# Mutating an antibody Fv against the UEV domain of zebrafish ubiquitin-conjugating enzyme E2 variant 3

The target is the UEV domain of ubiquitin-conjugating enzyme E2 variant 3 from Danio rerio.

Target sequence (residues cited without a prefix): DVNSEPVKKVLSKYKFRDVAVEELQKVYRVYPDMKIMAGTYTSSDSLQKDLLKLVGNIPVVYQGRSYNIPILLWLLDSFPFTPPICYLRPTSSMVIREGKHVDSKGRIHLPALHNWDHPKSSVNALLAEMIGKFEEEPPLGTKS

Starting Fv (heavy chain H: and light chain L:, each numbered sequentially): VH: QVQLQESGPGLVKPSQTLSLTCSFSGFSLTNKKYGVGWIRQPSGKGLEWLAYIFSKDNKNYNPSLKSRLTISKDTSKNQVSLKITSVTAADTAVYFCARVKRRYFDYWGQGTLVTVSS VL: DIQMTQSTSSLSASVGDRVTITCRASQRIGIFVAWYQQKPGKAVKLLIYYADKLQSGVPSRFSGSGSGTDYTLTISSLQQEDFATYFCQQALNLPRTFGQGTKLEIK

Folding the sequences together gives this model.
């Protein structure tokens, strides 16, 4: 909820706040189960930033069965002019299946992320590409 | 070249079982990304999905008809079969088989008419 | 079950016209829409998937758009071979469901 106090506090620090809110509203229209939250992002050099994240599931079909793939998108402070940083969020019953688009830590790599160019690039287009790639090669399995 | 062809009895009497076979070429159900499904078109109506089956015998049926439907495959023959029990005049339709890729039907047969009449 | 409604059962148009065919879902279905072309005596063809992606081998004059509950198929410059019946399909949930079709006829 963009109106919660933790989200409003972090959102006030974003350089392109009005454009970012517009982008998030477009995401909600297509993916209403994606929730905006505040959190602490730790970069690879151990620096911490308070950032917004989108948390939710994307629907994937593989071999006729439906799966909800839990994901997390960190939004850098120049969002939407920079791409999100995307991770899988496996539950305790899930394992990451490393592959072409997912590394061993669950970070997601896609052409849309590497060729990001707002406004031609969008979170909705990114999520559509993610769904397509994960339907070809599911990124999670169940623990046995 | 992907091709699918339906075969069926043409005419079936009420209360009997309708049996249909889909023969296909250009792909195999050993490939995990493909399935085969059945769609019908009753006279004066649109398309109605009936069932599909994938490589691991993962089957799904339209719930409105589920008690009367059985889908099966013979992977070595590139065939998928559909049975509909206890047919009535409402089952009169053109029956199509189609390849399923993910969520969509990307290649279809030409269809076979089945008439249920006494 | 998600119902797909094509409120227009037939349209008349001339070669060269821009034609728009609409489809409404009974609930939000996101990008999970496909469009199909049916001609008498021919196999049904997939035209559009994921709401706006063109199937391989389909002419670029076909395009899809929409989100939420309202979807359109557009033919930018109608050709003689485009006179056919067009169906939308939702692919969010099972059962897979189709619109009742829109027949595109020569004016």
């Amino acid at each position: 909820d963009v109106n919660s106090e933790p989200v409003k506090k972090v959102l006030s620090k974003y350089k392109f706040r009005d454009v970012a809110v517009e982008e998030l509203q477009k995401v909600y229209r297509v993916y209403p189960d994606m929730k905006i939250m505040a959190g602490t992002y730790t970069s690879s050099d151990s620096l911490q930033k308070d950032l917004l994240k989108l948390v939710g599931n994307i629907p994937v079909v593989y071999q006729g069965r439906s799966y909800n793939i839990p994901i997390l998108l960190w939004l850098l402070d120049s969002f939407p002019f920079t791409p999100p940083i995307c991770y899988l969020r496996p539950t305790s019953s899930m394992v990451i299946r490393e592959g072409k688009h997912v590394d061993s830590k669950g970070r997601i790599h896609l052409p849309a992320l590497h060729n990001w160019d707002h406004p031609k690039s969008s979170v909705n287009a990114l999520l559509a590409e993610m769904i397509g790639k994960f339907e070809e090669e599911p990124p999670l399995g169940t623990k046995s | 070249q992907v091709q699918l062809q339906e075969s069926g009895p043409g005419l079936v009497k009420p209360s009997q079982t309708l049996s249909l076979t889909c023969s296909f070429s250009g792909f195999s159900l050993t490939n995990k990304k493909y399935g085969v499904g059945w769609i019908r078109q009753p006279s004066g109506k649109g398309l109605e999905w009936l069932a599909y089956i994938f490589s691991k015998d993962n089957k799904n049926y339209n719930p409105s008809l589920k008690s009367r439907l059985t889908i099966s495959k013979d992977t070595s023959k590139n065939q998928v079969s559909l049975k509909i029990t206890s047919v009535t005049a409402a089952d009169t339709a053109v029956y199509f088989c189609a390849r399923v890729k993910r969520r969509y039907f990307d290649y279809w047969g030409q269809g076979t008419l089945v008439t249920v009449s006494s | 079950d998600i119902q797909m409604t094509q409120s227009t059962s037939s349209l008349s148009a001339s070669v060269g016209d821009r034609v728009t065919i609409t489809c409404r879902a009974s609930q939000r279905i996101g990008i999970f829409v496909a469009w199909y072309q049916q001609k008498p005596g021919k196999a049904v063809k997939l035209l559009i998937y994921y709401a706006d992606k063109l199937q391989s081998g389909v002419p670029s004059r076909f395009s899809g758009s929409g989100s939420g509950t309202d979807y359109t198929l557009t033919i930018s410059s109608l050709q003689q071979e485009d006179f056919a019946t067009y169906f939308c399909q939702q692919a969010l949930n099972l059962p897979r469901t189709f619109g009742q079709g829109t027949k595109l006829e020569i004016k």

All structures and changes in binding described here are computed predictions, not laboratory measurements.

## 1. H:N58L

H:N58L, in CDR-H2, is predicted to destabilize the complex. H:Asn58 hydrogen-bonds to the backbone of target Gln63 and rests against Arg65. Leucine touches both residues, but its side chain cannot form a hydrogen bond, and the nearby bond from H:Tyr52 to the Gly64 backbone also disappears. A larger, more hydrophobic side chain probably fits poorly against this polar loop. The starting design remains the incumbent, the best so far.

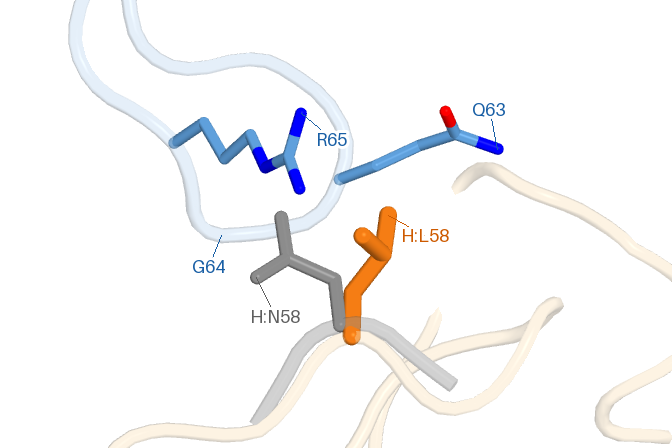
H:N58L, with the old side chain in gray, the new one in orange, and target Gln63, Gly64 and Arg65 in blue. These views use one predicted model apiece and draw its polar contacts as dashes; the description keeps to bonds found in a majority of the models.

## 2. H:R103L

The CDR-H3 mutant H:R103L is a poorer predicted binder. H:Arg103 hydrogen-bonds to the Pro59 backbone, lies against Val61 and forms a salt bridge with Glu135. Leucine can offer only nonpolar contact, and the Fv settles into a different pose, with this residue against Val61, Arg65 and Ser66. The shift suggests that arginine's polar contacts help to position the antibody. Arginine is kept.

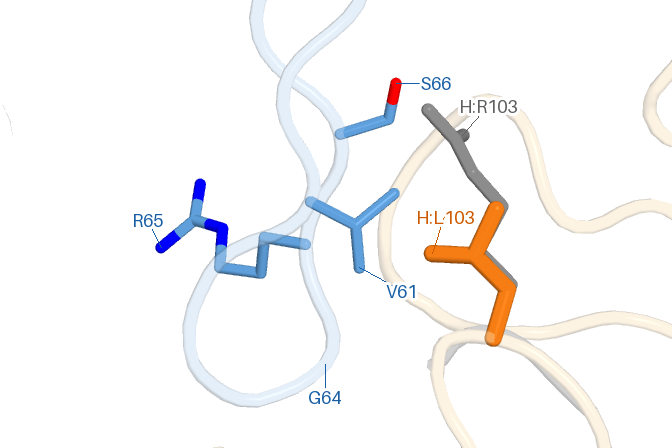
H:R103L with target Val61, Gly64, Arg65 and Ser66, the old binder superimposed on the new pose.

## 3. H:N60F

H:N60F, in CDR-H2, is predicted to stabilize the complex. H:Asn60 only grazes Gly64, whereas phenylalanine lies against both Gly64 and Arg65. Glycine leaves its backbone accessible to a flat ring, which may explain the gain. Neighboring contacts also change: the backbones of H:Ser55 and H:Lys56 gain hydrogen bonds to Gln63, while H:Lys32 stops packing there and H:Tyr52 releases Gly64. This mutant becomes the incumbent.

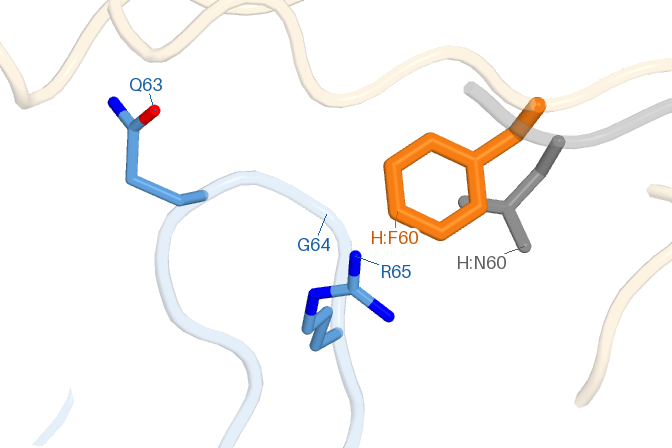
H:N60F with target Gln63, Gly64 and Arg65.

## 4. L:F32I

The predicted effect of L:F32I, in CDR-L1, is strongly negative. L:Phe32 covers a hydrophobic patch formed by Pro59 and Ile131, but isoleucine makes no consistent contact with the target. Although also hydrophobic, it is shorter and branches close to the backbone, so it probably cannot span the patch. H:Tyr52 regains Gly64 without making up the loss, and the mutation is discarded.

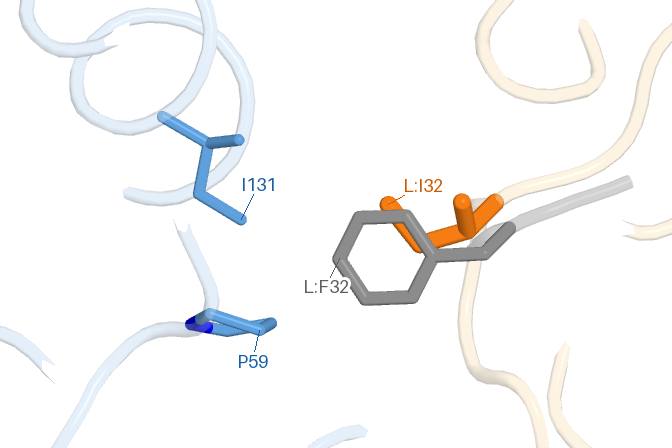
L:F32I with target Pro59 and Ile131.

## 5. H:R103G

With H:R103G, the Fv is predicted to bind more weakly. Removing the side chain eliminates the Pro59 hydrogen bond and the Glu135 salt bridge, leaving only a trace of contact with Val61. Several hydrogen bonds between CDR-H2 and Gln63 are also lost or rearranged. Since both glycine and leucine fall short, arginine's reach and charged tip appear to matter. The incumbent stands.

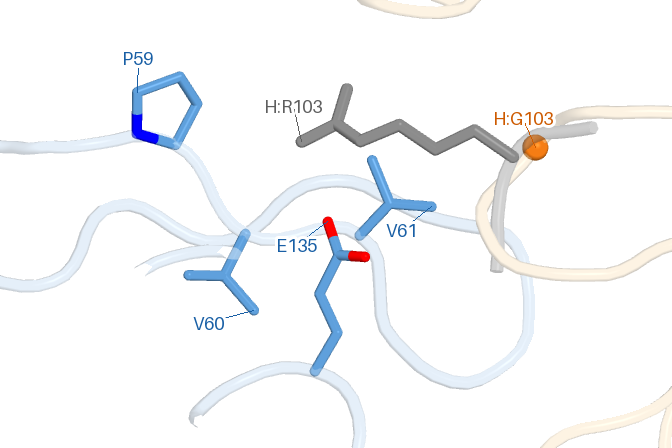
H:R103G with target Pro59, Val60, Val61 and Glu135.

## 6. L:G30Y

The CDR-L1 mutant L:G30Y is a better predicted binder. L:Gly30 scarcely reaches target Val30, while tyrosine packs against target Tyr31 and hydrogen-bonds to Asp33. An aromatic ring with a polar tip suits such mixed surroundings, and the benefit probably comes from engaging surface that glycine leaves unused. H:Tyr52 also recovers its contacts with Gly64. The mutation joins H:N60F in the incumbent.

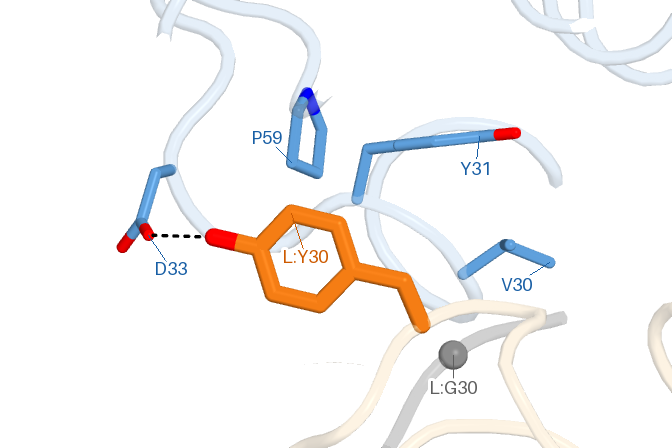
L:G30Y with target Val30, Tyr31, Asp33 and Pro59.

## 7. H:N58T

H:N58T leaves predicted binding essentially unchanged. Threonine gives up the hydrogen bond to the Gln63 backbone and merely brushes Gln63 and Arg65. That bond therefore seems dispensable when the replacement is small and polar, and its loss alone is unlikely to explain the result with leucine. With nothing gained, the incumbent keeps asparagine.

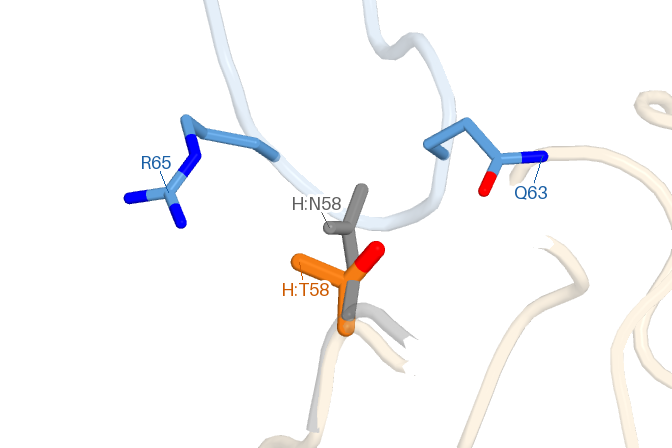
H:N58T with target Gln63 and Arg65.

## 8. H:K33R

The predicted effect of H:K33R, in CDR-H1, is neutral. H:Lys33 has no stable target contact in this incumbent, and arginine only just reaches Glu136. The exchange preserves the positive charge but creates no salt bridge. Elsewhere, a contact is added at Asp33 and others are lost at Gln63. Lysine stays.

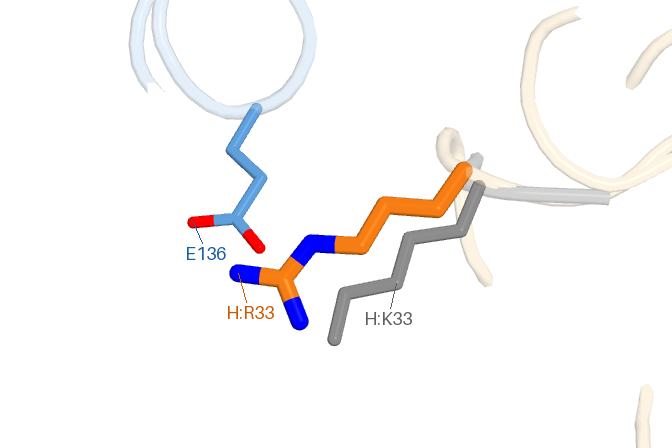
H:K33R with target Glu136.

## 9. L:F32Y

L:F32Y is predicted to destabilize the complex severely. The mutant yields no reliable binding pose, so its contacts cannot be compared with those of L:Phe32 on Pro59 and Ile131. Tyrosine adds only a hydroxyl, which might crowd the patch or be costly to bury without a partner, but this is conjecture. Phenylalanine is retained.

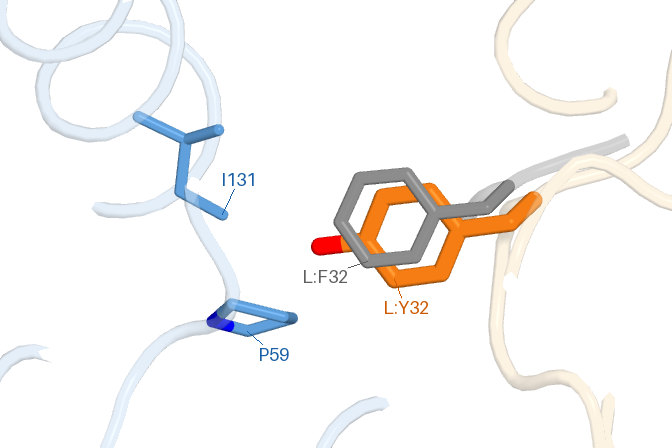
L:F32Y with target Pro59 and Ile131.

## 10. H:N58Y

By the score, H:N58Y is inferior to the incumbent. Tyrosine trades the hydrogen bond to the Gln63 backbone for packing against Gln63 and Arg65. Meanwhile the H:Lys32 backbone loses its bond to Gln63, and H:Tyr52 leaves Gly64. As with leucine, added bulk seems to disturb the neighbors that hold this loop. The mutation is dropped.

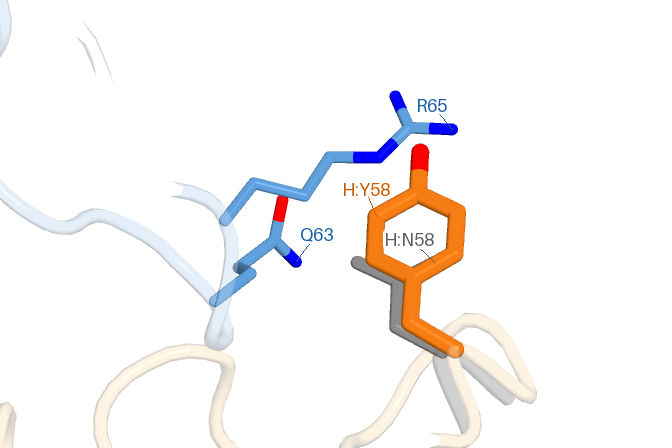
H:N58Y with target Gln63 and Arg65.

## 11. H:R102H

The CDR-H3 mutant H:R102H is predicted to bind slightly more tightly. Histidine preserves the packing against Glu135 and replaces arginine's salt bridge to Glu136 with a hydrogen bond. New packing appears along the same helix: H:Arg103 on Glu135, L:Ile31 on Ile131 and L:Tyr50 on Gly132. The shorter side chain may let these neighbors settle closer, although H:Tyr52 loses Gly64. The incumbent now carries H:N60F, L:G30Y and H:R102H.

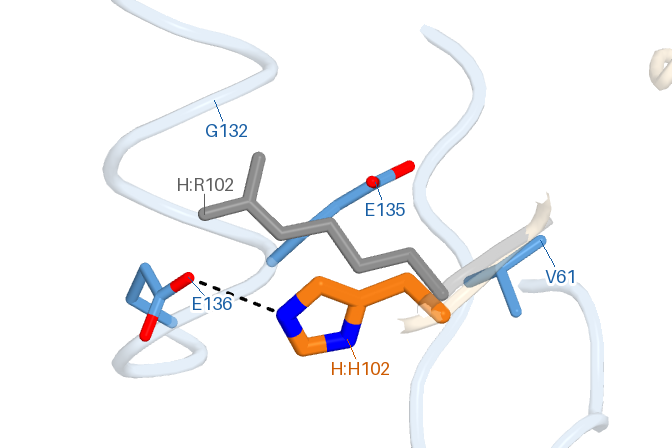
H:R102H with target Val61, Gly132, Glu135 and Glu136.

## 12. H:N58Y

Made in the new incumbent, H:N58Y has a negative predicted effect. Here H:Asn58 hydrogen-bonds to both Arg65 and the Gln63 backbone. Tyrosine packs against both residues and still bonds to Arg65, but the backbones of H:Lys32 and H:Lys56 lose their bonds to Gln63. The ring's own contacts apparently do not repay the disruption around it, and asparagine remains.

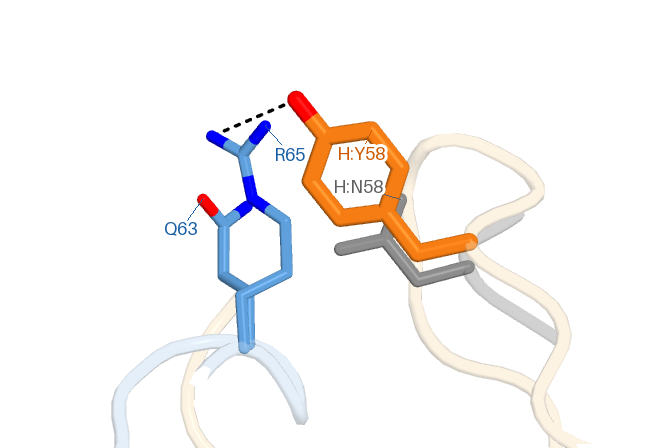
H:N58Y with target Gln63 and Arg65.

## 13. H:F54Y

H:F54Y, in CDR-H2, is level with the incumbent by the score. Either ring rests on Gln63 and Gly64, and the added hydroxyl makes no hydrogen bond to the target. The exchange that is so costly at L:Phe32 is tolerated here, perhaps because the hydroxyl can face solvent. It is not carried forward.

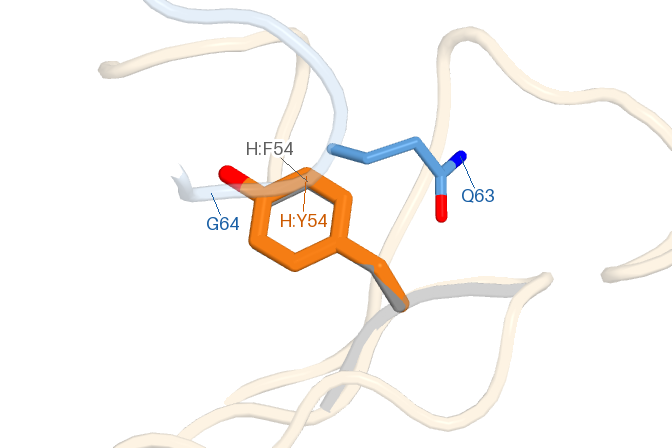
H:F54Y with target Gln63 and Gly64.

## 14. L:Y50K

L:Y50K, in CDR-L2, gives a poorer predicted binder. L:Tyr50 lies against Gly132 and Glu135 and hydrogen-bonds to the latter. Lysine could in principle pair with that glutamate, yet it only skims Ala128 and Gly132. Glu136 also loses its hydrogen bond from H:His102 and the salt bridge that H:Lys33 makes in this incumbent. The ring's fit against the helix seems worth more than a complementary charge, and tyrosine is kept.

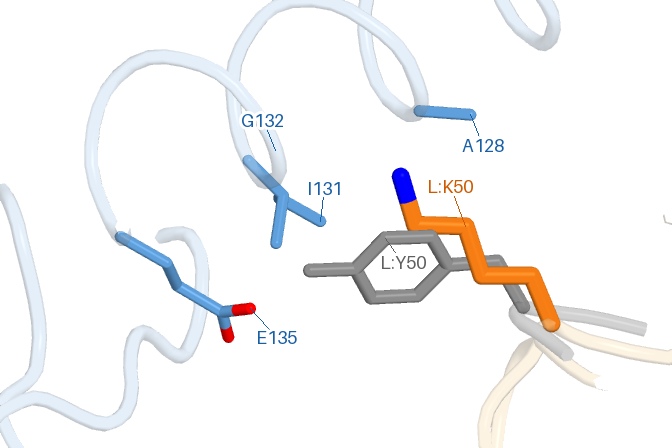
L:Y50K with target Ala128, Ile131, Gly132 and Glu135.

## 15. L:F32I

In the present incumbent, L:F32I is predicted to destabilize the complex greatly. Isoleucine now reaches Pro59 but misses Ile131, which also loses its contact with L:Ile31. The salt bridge between H:Lys33 and Glu136 breaks as well. Covering only part of the hydrophobic patch appears insufficient, even with the mutations gained elsewhere. The incumbent is unchanged.

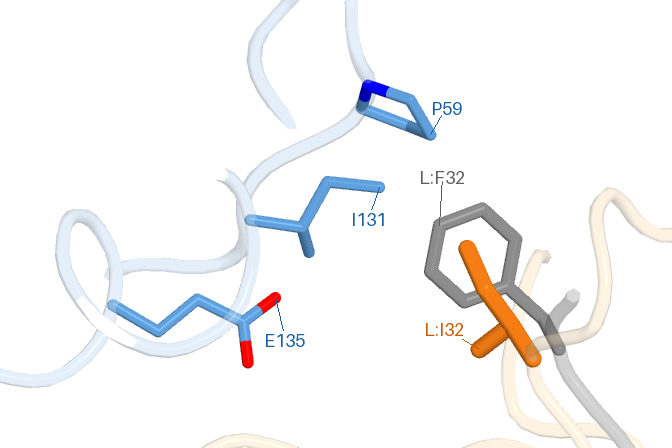
L:F32I with target Pro59, Ile131 and Glu135.

## 16. H:N58L

When H:N58L is repeated in this background, the mutant is predicted to bind more weakly. Leucine touches Gln63 but forfeits asparagine's hydrogen bonds to Arg65 and the Gln63 backbone. The backbone bonds from H:Lys32 and H:Lys56 to Gln63 vanish too, as they do with tyrosine, supporting the inference that larger residues unsettle this network. Asparagine stays.

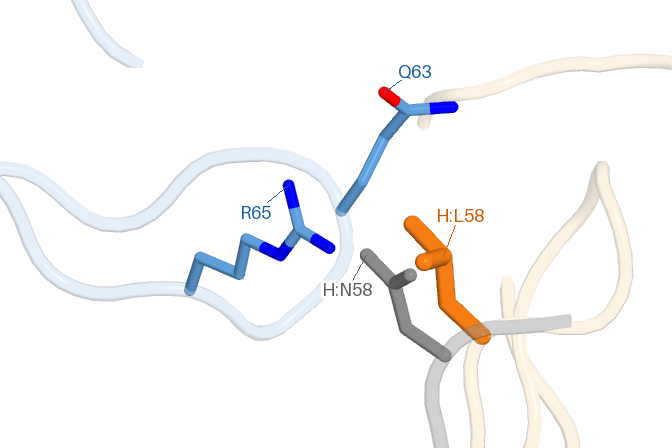
H:N58L with target Gln63 and Arg65.

## 17. H:R103G

H:R103G, now next to H:His102, is inferior by the score. Glycine retains only marginal contact with Val61, losing the Pro59 hydrogen bond and both the packing and the salt bridge at Glu135. H:Lys33 also loses its salt bridge to Glu136. The adopted mutations do not seem to make the arginine redundant, and it is retained.

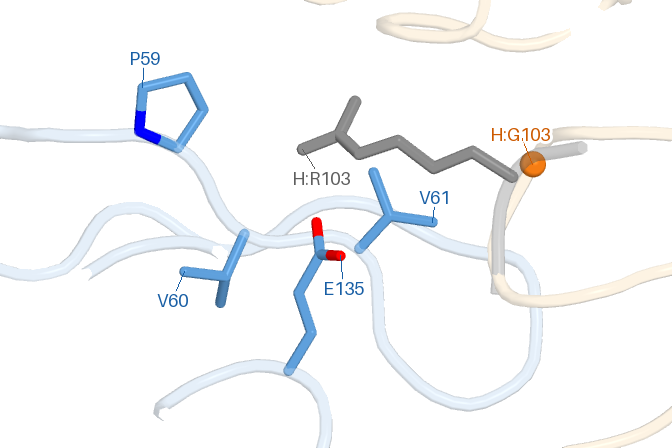
H:R103G with target Pro59, Val60, Val61 and Glu135.

## 18. H:S55H

H:S55H, in CDR-H2, is predicted neither to stabilize nor to destabilize the complex appreciably. H:Ser55 hydrogen-bonds to Gln63 through both backbone and side chain, whereas histidine hardly meets it. The backbone bonds from H:Lys32 and H:Lys56 are lost as well. The contacts do not explain the neutral result, which cautions against blaming those bonds alone for the losses at H:Asn58. Serine is kept.

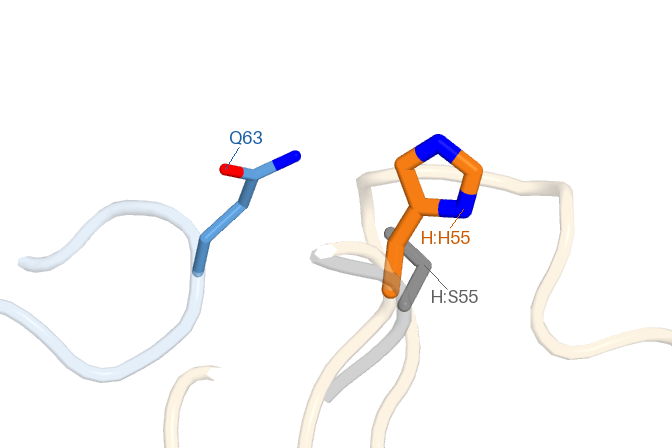
H:S55H with target Gln63.

## The final design and what the target favors

The best design combines H:N60F, H:R102H and L:G30Y. It is a far better predicted binder than the starting Fv, and its interface is modelled with confidence.

Final sequence: VH: QVQLQESGPGLVKPSQTLSLTCSFSGFSLTNKKYGVGWIRQPSGKGLEWLAYIFSKDNKFYNPSLKSRLTISKDTSKNQVSLKITSVTAADTAVYFCARVKHRYFDYWGQGTLVTVSS VL: DIQMTQSTSSLSASVGDRVTITCRASQRIYIFVAWYQQKPGKAVKLLIYYADKLQSGVPSRFSGSGSGTDYTLTISSLQQEDFATYFCQQALNLPRTFGQGTKLEIK

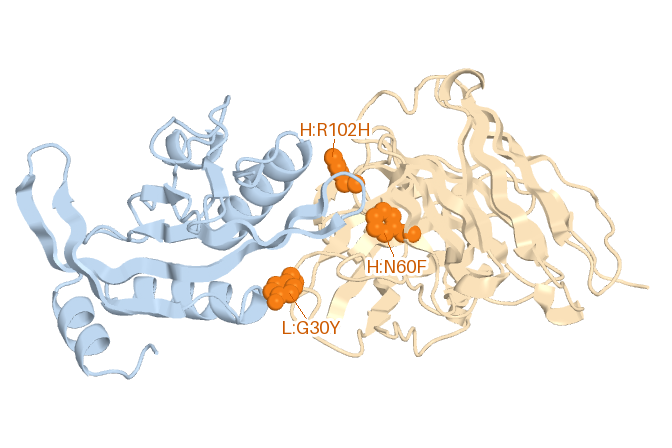
The final complex, with the target in pale blue, the Fv in pale orange, and the side chains introduced by H:N60F, H:R102H and L:G30Y as orange spheres.

The predictions favor an interface built around L:Phe32 and H:Arg103. The patch at Pro59 and Ile131 calls for a nonpolar aromatic ring, with both isoleucine and tyrosine heavily penalized. Beside it, a long cationic side chain links the Pro59 backbone, Val61 and Glu135 in a way that leucine and glycine do not.

Around these residues, the predictions reward rings that reach otherwise underused surface: H:Phe60 on Gly64 and Arg65, and L:Tyr30 on target Tyr31, Pro32 and Asp33. At the acidic pair Glu135 and Glu136 they favor rings that can hydrogen-bond, with L:Tyr50 plainly preferred to lysine and H:His102 slightly preferred to arginine.

At the Gln63 loop, the predictions favor a small polar residue such as H:Asn58 or its threonine replacement, while H:Phe54 tolerates tyrosine and H:Ser55 tolerates histidine. They argue against placing a bulky side chain at H:Asn58, disturbing L:Phe32 or H:Arg103, or giving up a well-seated ring for charge alone.